# A Nanobody Against a Mycobacteriales Antibiotic Biosynthesis Monooxygenase

This site on an antibiotic biosynthesis monooxygenase from Mycobacteriales poses a mixed chemical problem. Acidic, basic and nonpolar side chains lie close together, so a binder must cover greasy surface while leaving charged groups with partners or access to water.

Target sequence: MPQVKVVATMEAKDGAGAEVERVLTDLAGKSRAENGCVSYEVFASAAAPGTFVTIETWADEGALEAHMRGLNLKFAASALREHLAGAPALHPLRPVES

Starting nanobody: QVQLVESGGGMVQPGGSLRLSCAASGFKDAPLRDSWVRRAPGKGPEWVSTISYLSGYIYYADSVKGRFTISRDNAKNTLYLQMNSLKPEDTALYYCARETLDVFFFRERIHWGQGTQVTVSS

Predicted starting complex, target first:
């Protein structure tokens, strides 16, 4: 089963960047302990204040699906909802070339 | 506003083939998996096949294994069912179904098409 790489992007509302960063940092720590999480990293954009990115690798699509349905993400989404300007954009990735 | 539209059904003799399509539109939630389900005359629904959104897993009912192939084209947002070696017992109304997750509000939903008729008879 091939690993699945995912990029998620999201925008904090004005003044909410610190809270979004705190929630995402907590989510990353908990997500790294989930079955099938290969890596989970959080970034703040160096150029666009309020933009946050996660870069994730999951052992297979089943592991990603379990994460998406799991309590760690559920609680993080609930905590983020009032601090994000809109829904995160999720991008499961495939390599483009060789 | 979400929509699943099946097509490709019709009448075919035993041993023949058909390819069903299911065109998806209007979906904003993350898709988890798509399935084909059929309902024969006078029967309840029977699950046929499931494919995950990234095609990482595929399952078939024993009654169709080896004869049917599920696939998807995410660029066209379309699900397919290739049906070969068709038998009279495959006669049914075939529905596609999509399970989605709204990751922002954490809600799961299942969506159904209206079905396409497959009739296998001499």
């Amino acid at each position: 089963m091939p690993q699945v790489k995912v990029v998620a992007t999201m925008e904090a509302k004005d003044g909410a960047g610190a809270e979004v960063e705190r929630v995402l940092t907590d989510l990353a720590g908990k997500s790294r302990a989930e079955n099938g999480c290969v890596s989970y990293e959080v970034f703040a954009s160096a150029a666009a204040p309020g933009t946050f990115v996660t870069i994730e690798t999951w052992a297979d699509e089943g592991a990603l699906e379990a994460h998406m349905r799991g309590l760690n993400l559920k609680f993080a989404a609930s905590a983020l909802r009032e601090h994000l300007a809109g829904a995160p954009a999720l991008h499961p990735l495939r390599p483009v070339e060789s | 506003q979400v929509q699943l539209v099946e097509s490709g059904g019709g009448m075919v003799q035993p041993g023949g083939s058909l390819r069903l399509s299911c065109a998806a539109s209007g979906f904003k939630d993350a898709p988890l998996r798509d399935s084909w389900v059929r309902r024969a005359p006078g029967k309840g629904p029977e699950w046929v096949s499931t494919i995950s959104y990234l095609s990482g897993y595929i399952y078939y009912a024993d009654s169709v294994k080896g004869r049917f192939t599920i696939s998807r084209d995410n660029a066209k947002n379309t699900l397919y069912l290739q049906m070969n070696s068709l038998k009279p017992e495959d006669t049914a109304l075939y529905y596609c179904a999509r399970e989605t997750l709204d990751v922002f509000f954490f809600r799961e939903r299942i969506h159904w098409g209206q079905g396409t008729q497959v009739t296998v008879s001499s």

Residues are numbered sequentially along each chain, without an antibody numbering scheme. All structures and binding changes here are computational predictions, not observations.

Initially, the binder's CDR1 and CDR2 loops face target E61 and E65, while CDR3 reaches from target M68 to P88. Each mutant is compared with its parent, the best design so far.

## L to K at position 54

Given L to K at position 54, the binder is predicted to bind far worse. Binder L54 lies against target V4, E61 and P92, and its backbone hydrogen-bonds to E61. The mutant cannot be placed reliably. Although lysine might pair with E61, its charge probably suits the nonpolar neighbours poorly.

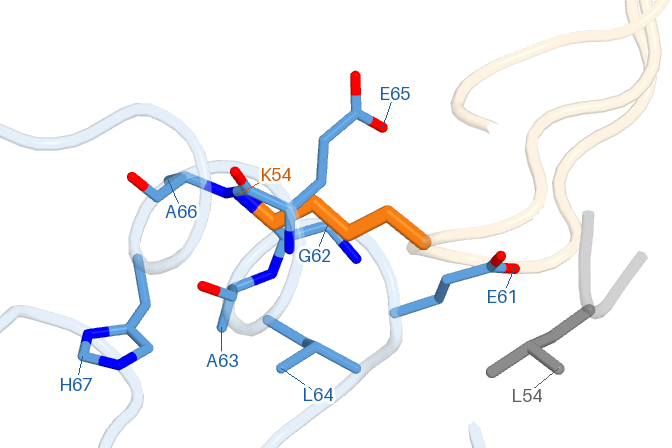
L to K at position 54, laid onto the parent's pose near target E61 and E65, with the old side chain gray, the new one orange and target residues blue. Here and below, any dashes link polar atoms that lie close in one sampled model; only those that persist from model to model count as bonds in the text.

## F to R at position 106

Binding with F to R at position 106 is expected to be weaker than the parent's. Binder F106 rests on target M68, R69 and K74, whereas the mutant has no dependable pose. Repulsion from those basic residues is a plausible cause.

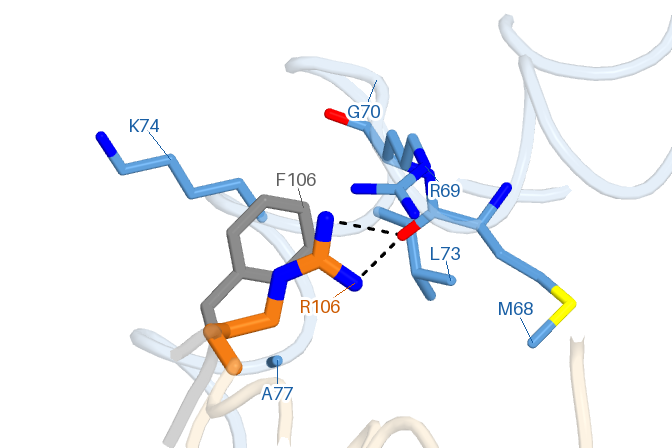
F to R at position 106, beside target M68, R69 and K74.

## R to H at position 33 and G to L at position 56

The predicted effect of R to H at position 33 with G to L at position 56 is a large loss of binding. Binder R33 forms a salt bridge with target E65, close to the like-charged R69, and the backbone of binder G56 hydrogen-bonds to target E61. No convincing complex emerges, and the mutations' effects cannot be separated.

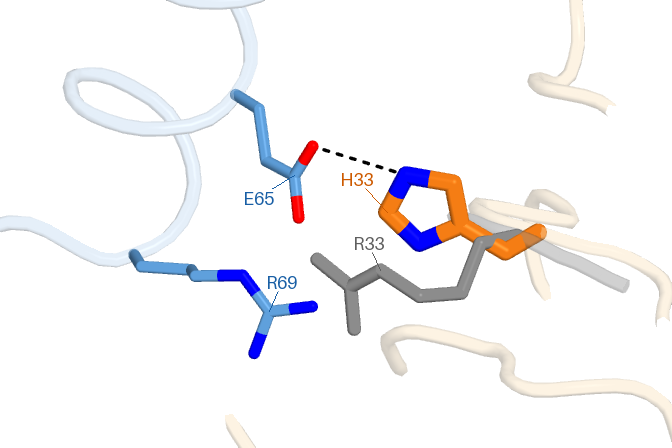
R to H at position 33, near target E65 and R69.

## F to L at position 106

With F to L at position 106, the modelled binder underperforms the parent. Leucine keeps target K74 but trades M68 and R69 for L73 and A77, while binder V103 gains contact with target P88. Nonpolar character alone seems insufficient, and a flat ring may fit better.

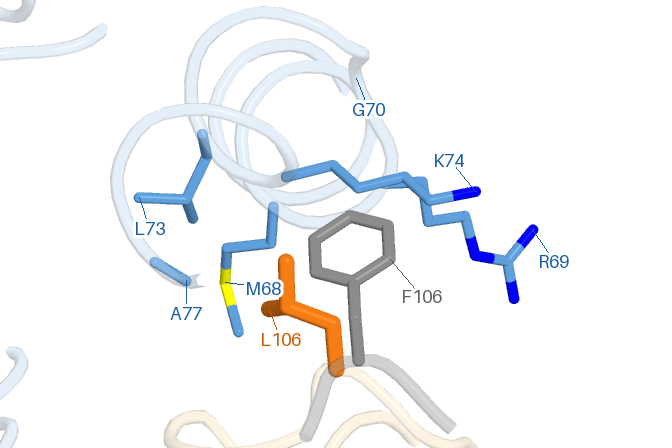
F to L at position 106, beside target L73, K74 and A77.

## F to R at position 104

Under F to R at position 104, predicted binding is far worse. Binder F104 covers target R81, L84, G86, A87 and P88, with a backbone hydrogen bond to R81. The mutant's placement is uncertain, but a cation is probably unwelcome on a largely nonpolar patch bordered by arginine.

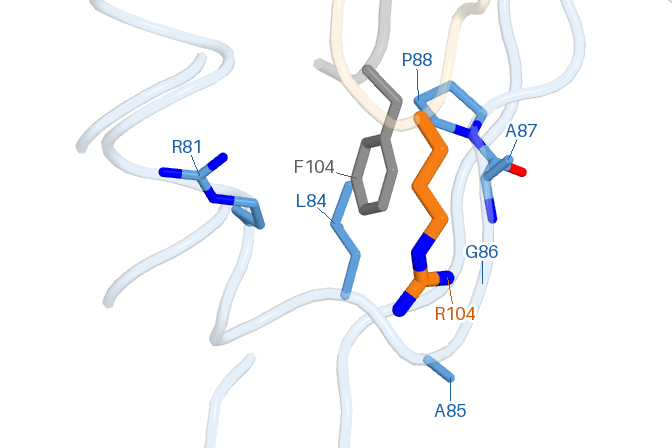
F to R at position 104, near target R81, L84 and P88.

## F to H at position 106

Given F to H at position 106, the binder is predicted to bind better, and this mutant becomes the parent. Histidine retains contact with target R69 and K74, adds L73, and replaces packing on M68 with a hydrogen bond to its backbone. A compact ring with a polar edge seems to suit this spot.

Elsewhere, the backbone of binder S55 gains a hydrogen bond to target E61, binder E108 settles against target R69, and binder F104 loses target P88.

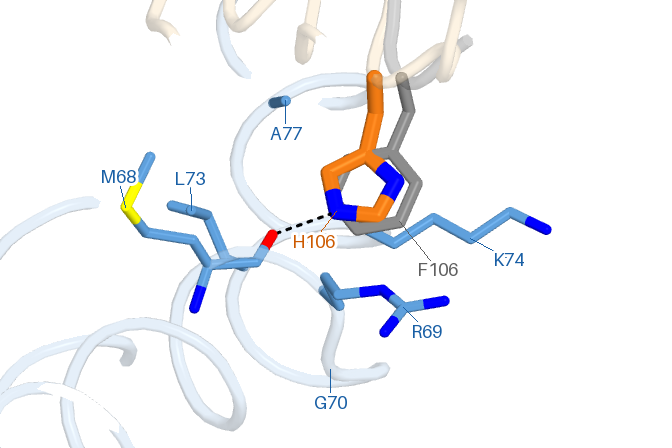
F to H at position 106, among target M68, R69, L73 and K74.

## S to R at position 52 and F to L at position 104

Binding with S to R at position 52 and F to L at position 104 is expected to be far weaker than the parent's. Binder S52 hydrogen-bonds to target E61, and binder F104 covers the patch around target L84. The mutant yields no reliable pose. Arginine may crowd the loop around E61, but this pair isolates neither mutation.

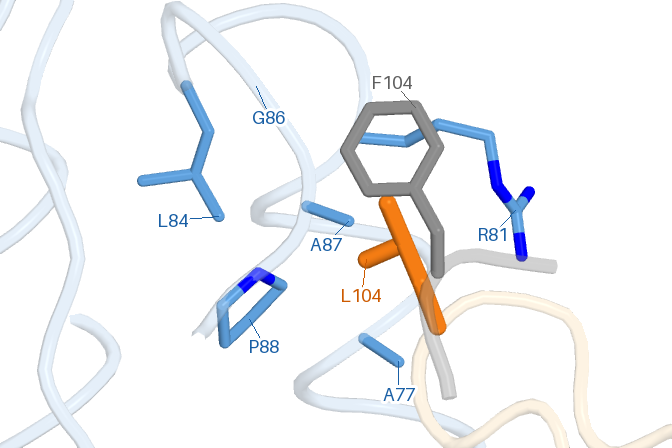
F to L at position 104, near target R81, L84 and A87.

## Y to N at position 57

The computed effect of Y to N at position 57 is to reduce binding sharply. Binder Y57 hydrogen-bonds to target E65. Asparagine can also donate hydrogen bonds but may be too short here, an inference with no trustworthy mutant structure to check it.

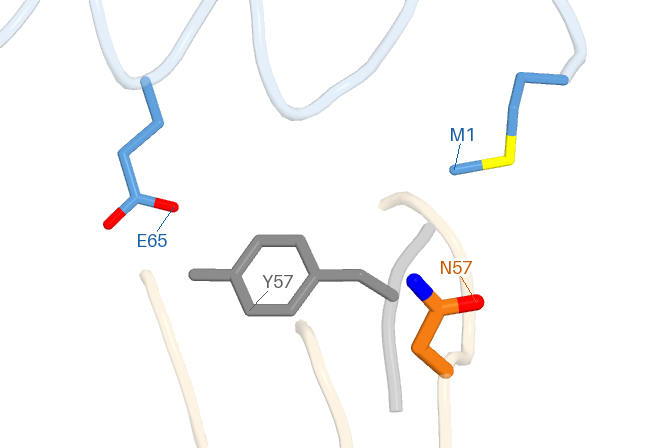
Y to N at position 57, with target M1 and E65.

## S to N at position 52 and L to Y at position 54

With S to N at position 52 and L to Y at position 54, the binder is predicted to fall far behind the parent. Both original residues touch and hydrogen-bond to target E61, and binder L54 also meets target V4 and P92. The mutant's binding mode is unresolved. Either larger side chain could disturb this close fit.

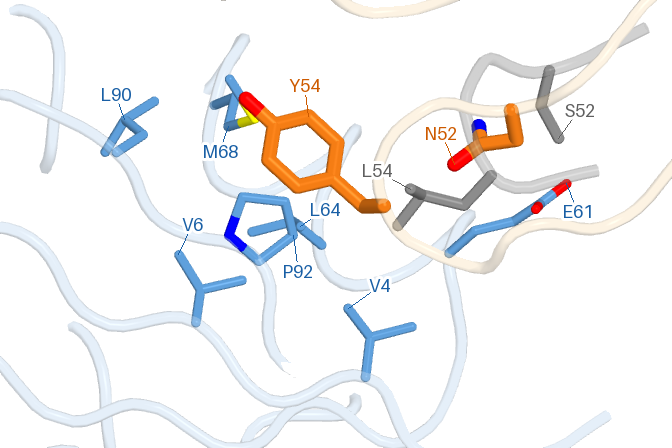
S to N at position 52 and L to Y at position 54, near target V4, E61 and P92.

## F to L at position 105 and H to Y at position 106

Under F to L at position 105 and H to Y at position 106, modelled binding is worse. Leucine only grazes target R81, where phenylalanine packed. Tyrosine lacks histidine's hydrogen bond to target M68 and scarcely reaches K74. Binder F104 regains target P88, but binder S55 loses its bond to target E61 and binder E108 its packing on target R69. Either mutation could be responsible.

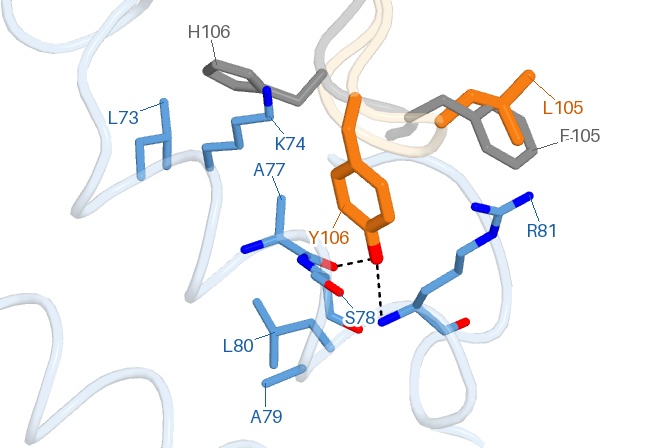
F to L at position 105 and H to Y at position 106, near target K74 and R81.

## Y to N at position 53

Given Y to N at position 53, the binder is expected to bind far worse. The backbone of binder Y53 hydrogen-bonds to target E61, whereas asparagine merely brushes target P92. Binder S55 and Y57 also lose their hydrogen bonds, and CDR3 contacts shift. The tyrosine side chain may therefore help hold CDR2 in shape.

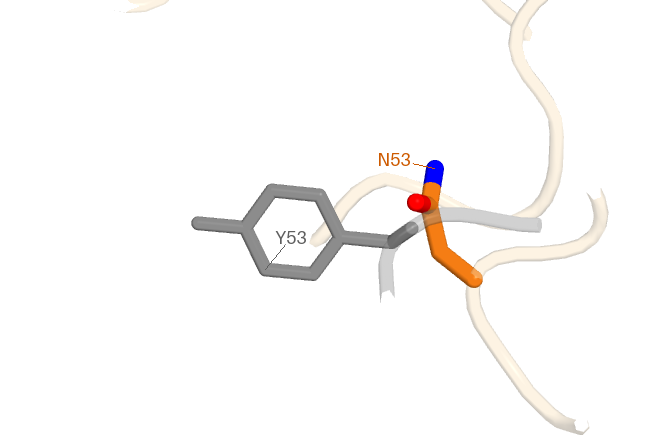
Y to N at position 53, with the parent laid onto the mutant's pose and no target residue near enough to draw.

## A to S at position 30 and F to L at position 104

Binding with A to S at position 30 and F to L at position 104 is expected to be stronger than the parent's, and both mutations are carried forward. Serine, like alanine, makes only glancing contact with target M68 and L90. Leucine keeps the backbone hydrogen bond to target R81 and packing on R81 and A87, but loses L84 and G86. Binder H106 gains a hydrogen bond to the backbone of target G70. That may help, although neither mutation can be credited alone.

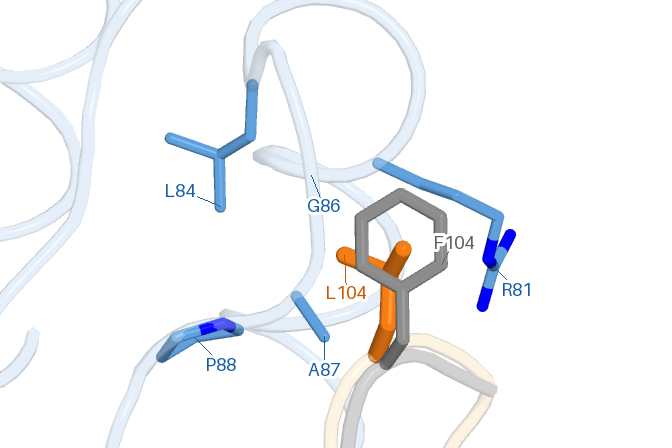
F to L at position 104, beside target R81 and A87.

## E to D at position 108

The predicted effect of E to D at position 108 is to reduce binding. Aspartate preserves the salt bridge with target R69 but no longer packs against it. Binder L32 and S52 also lose packing on target E65 and E61, respectively. Side-chain length apparently matters alongside charge.

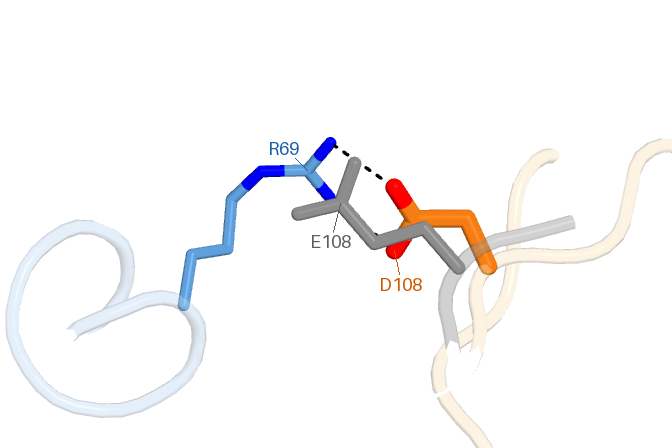
E to D at position 108, facing target R69.

## H to Y at position 106

With H to Y at position 106 alone, the modelled binder greatly underperforms the parent. Tyrosine keeps hydrogen bonds to the target backbone at M68 and G70, adds another at R69, and exchanges packing on L73 for M68. These local contacts do not explain the loss. The larger ring may displace other loops, since binder L32 loses packing on target E65 and R69, as does binder S52 on target E61.

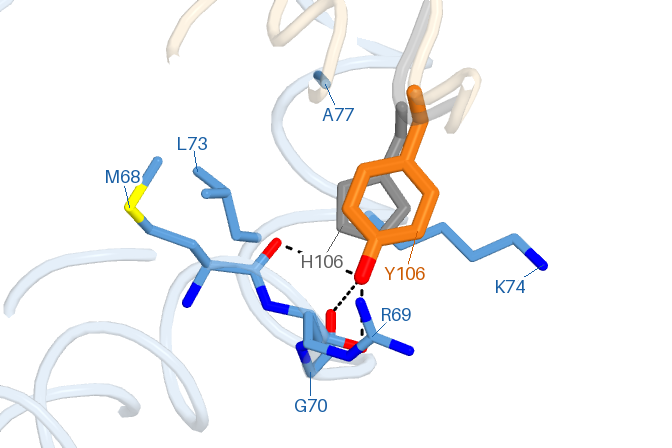
H to Y at position 106, among target M68, R69, G70 and K74.

## R to V at position 33

Under R to V at position 33, predicted binding is essentially unaffected, and the parent stays. Valine hardly reaches target E65 or R69, removing both a salt bridge and a likely repulsion, which may cancel. Binder Y57 gains packing on target E65 as binder L32 loses it.

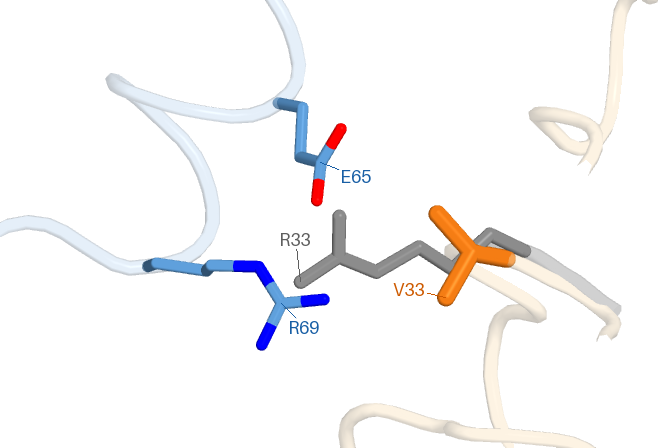
R to V at position 33, near target E65 and R69.

## V to L at position 103

Given V to L at position 103, the binder is predicted to bind better, and the mutation is kept. Valine touches target L90, whereas the longer leucine lies against P88. This nonpolar contact may be the better fit, outweighing the loss of the hydrogen bond from binder H106 to target G70.

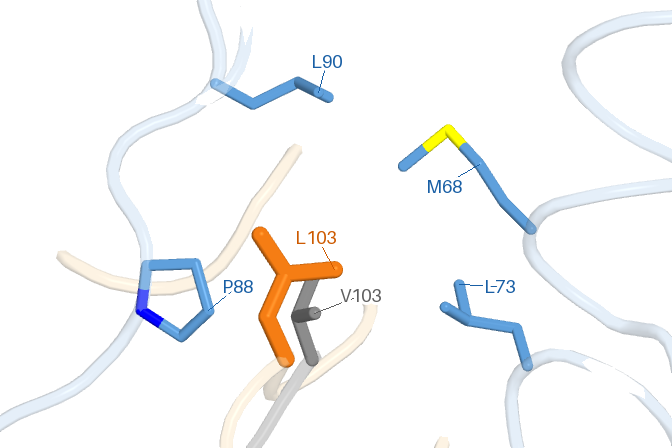
V to L at position 103, near target P88 and L90.

## What the target wants

The best design combines A to S at position 30, V to L at position 103, F to L at position 104 and F to H at position 106. It is predicted to bind far better than the start, with a confidently modelled interface.

Final nanobody: QVQLVESGGGMVQPGGSLRLSCAASGFKDSPLRDSWVRRAPGKGPEWVSTISYLSGYIYYADSVKGRFTISRDNAKNTLYLQMNSLKPEDTALYYCARETLDLLFHRERIHWGQGTQVTVSS

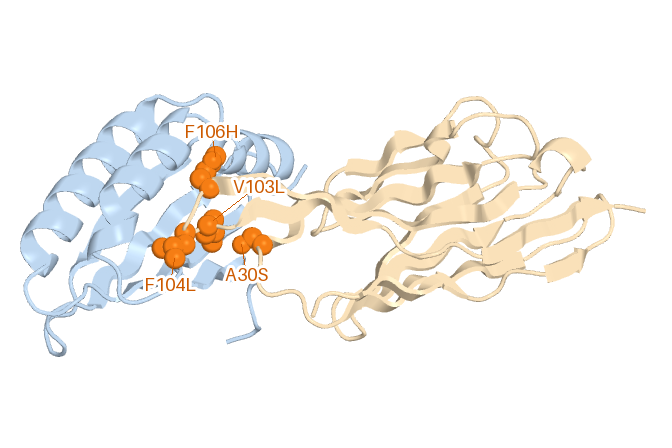
The final complex, with the target pale blue, the binder pale orange and side chains that differ from the start as orange spheres.

The predictions favor an intact CDR2. Binder S52 and the backbone of positions 53 to 56 hydrogen-bond to target E61, binder L54 covers target P92, and binder Y57 reaches target E65. Every mutant that alters this loop fares far worse, although some also carry mutations elsewhere.

In CDR3, they favor nonpolar side chains: binder L101 on target M68, L103 on P88, L104 on R81, L84 and A87, and F105 on R81. Histidine's small polar ring is the best option tested at binder position 106. Target R69 pairs with binder E99 and E108, with glutamate preferred to aspartate at 108. Binder position 33 tolerates valine.

The predictions disfavor positive charge at binder positions 54, 104 and 106, asparagine in place of Y53 or Y57, and leucine or tyrosine at 106, even when tyrosine adds a hydrogen bond.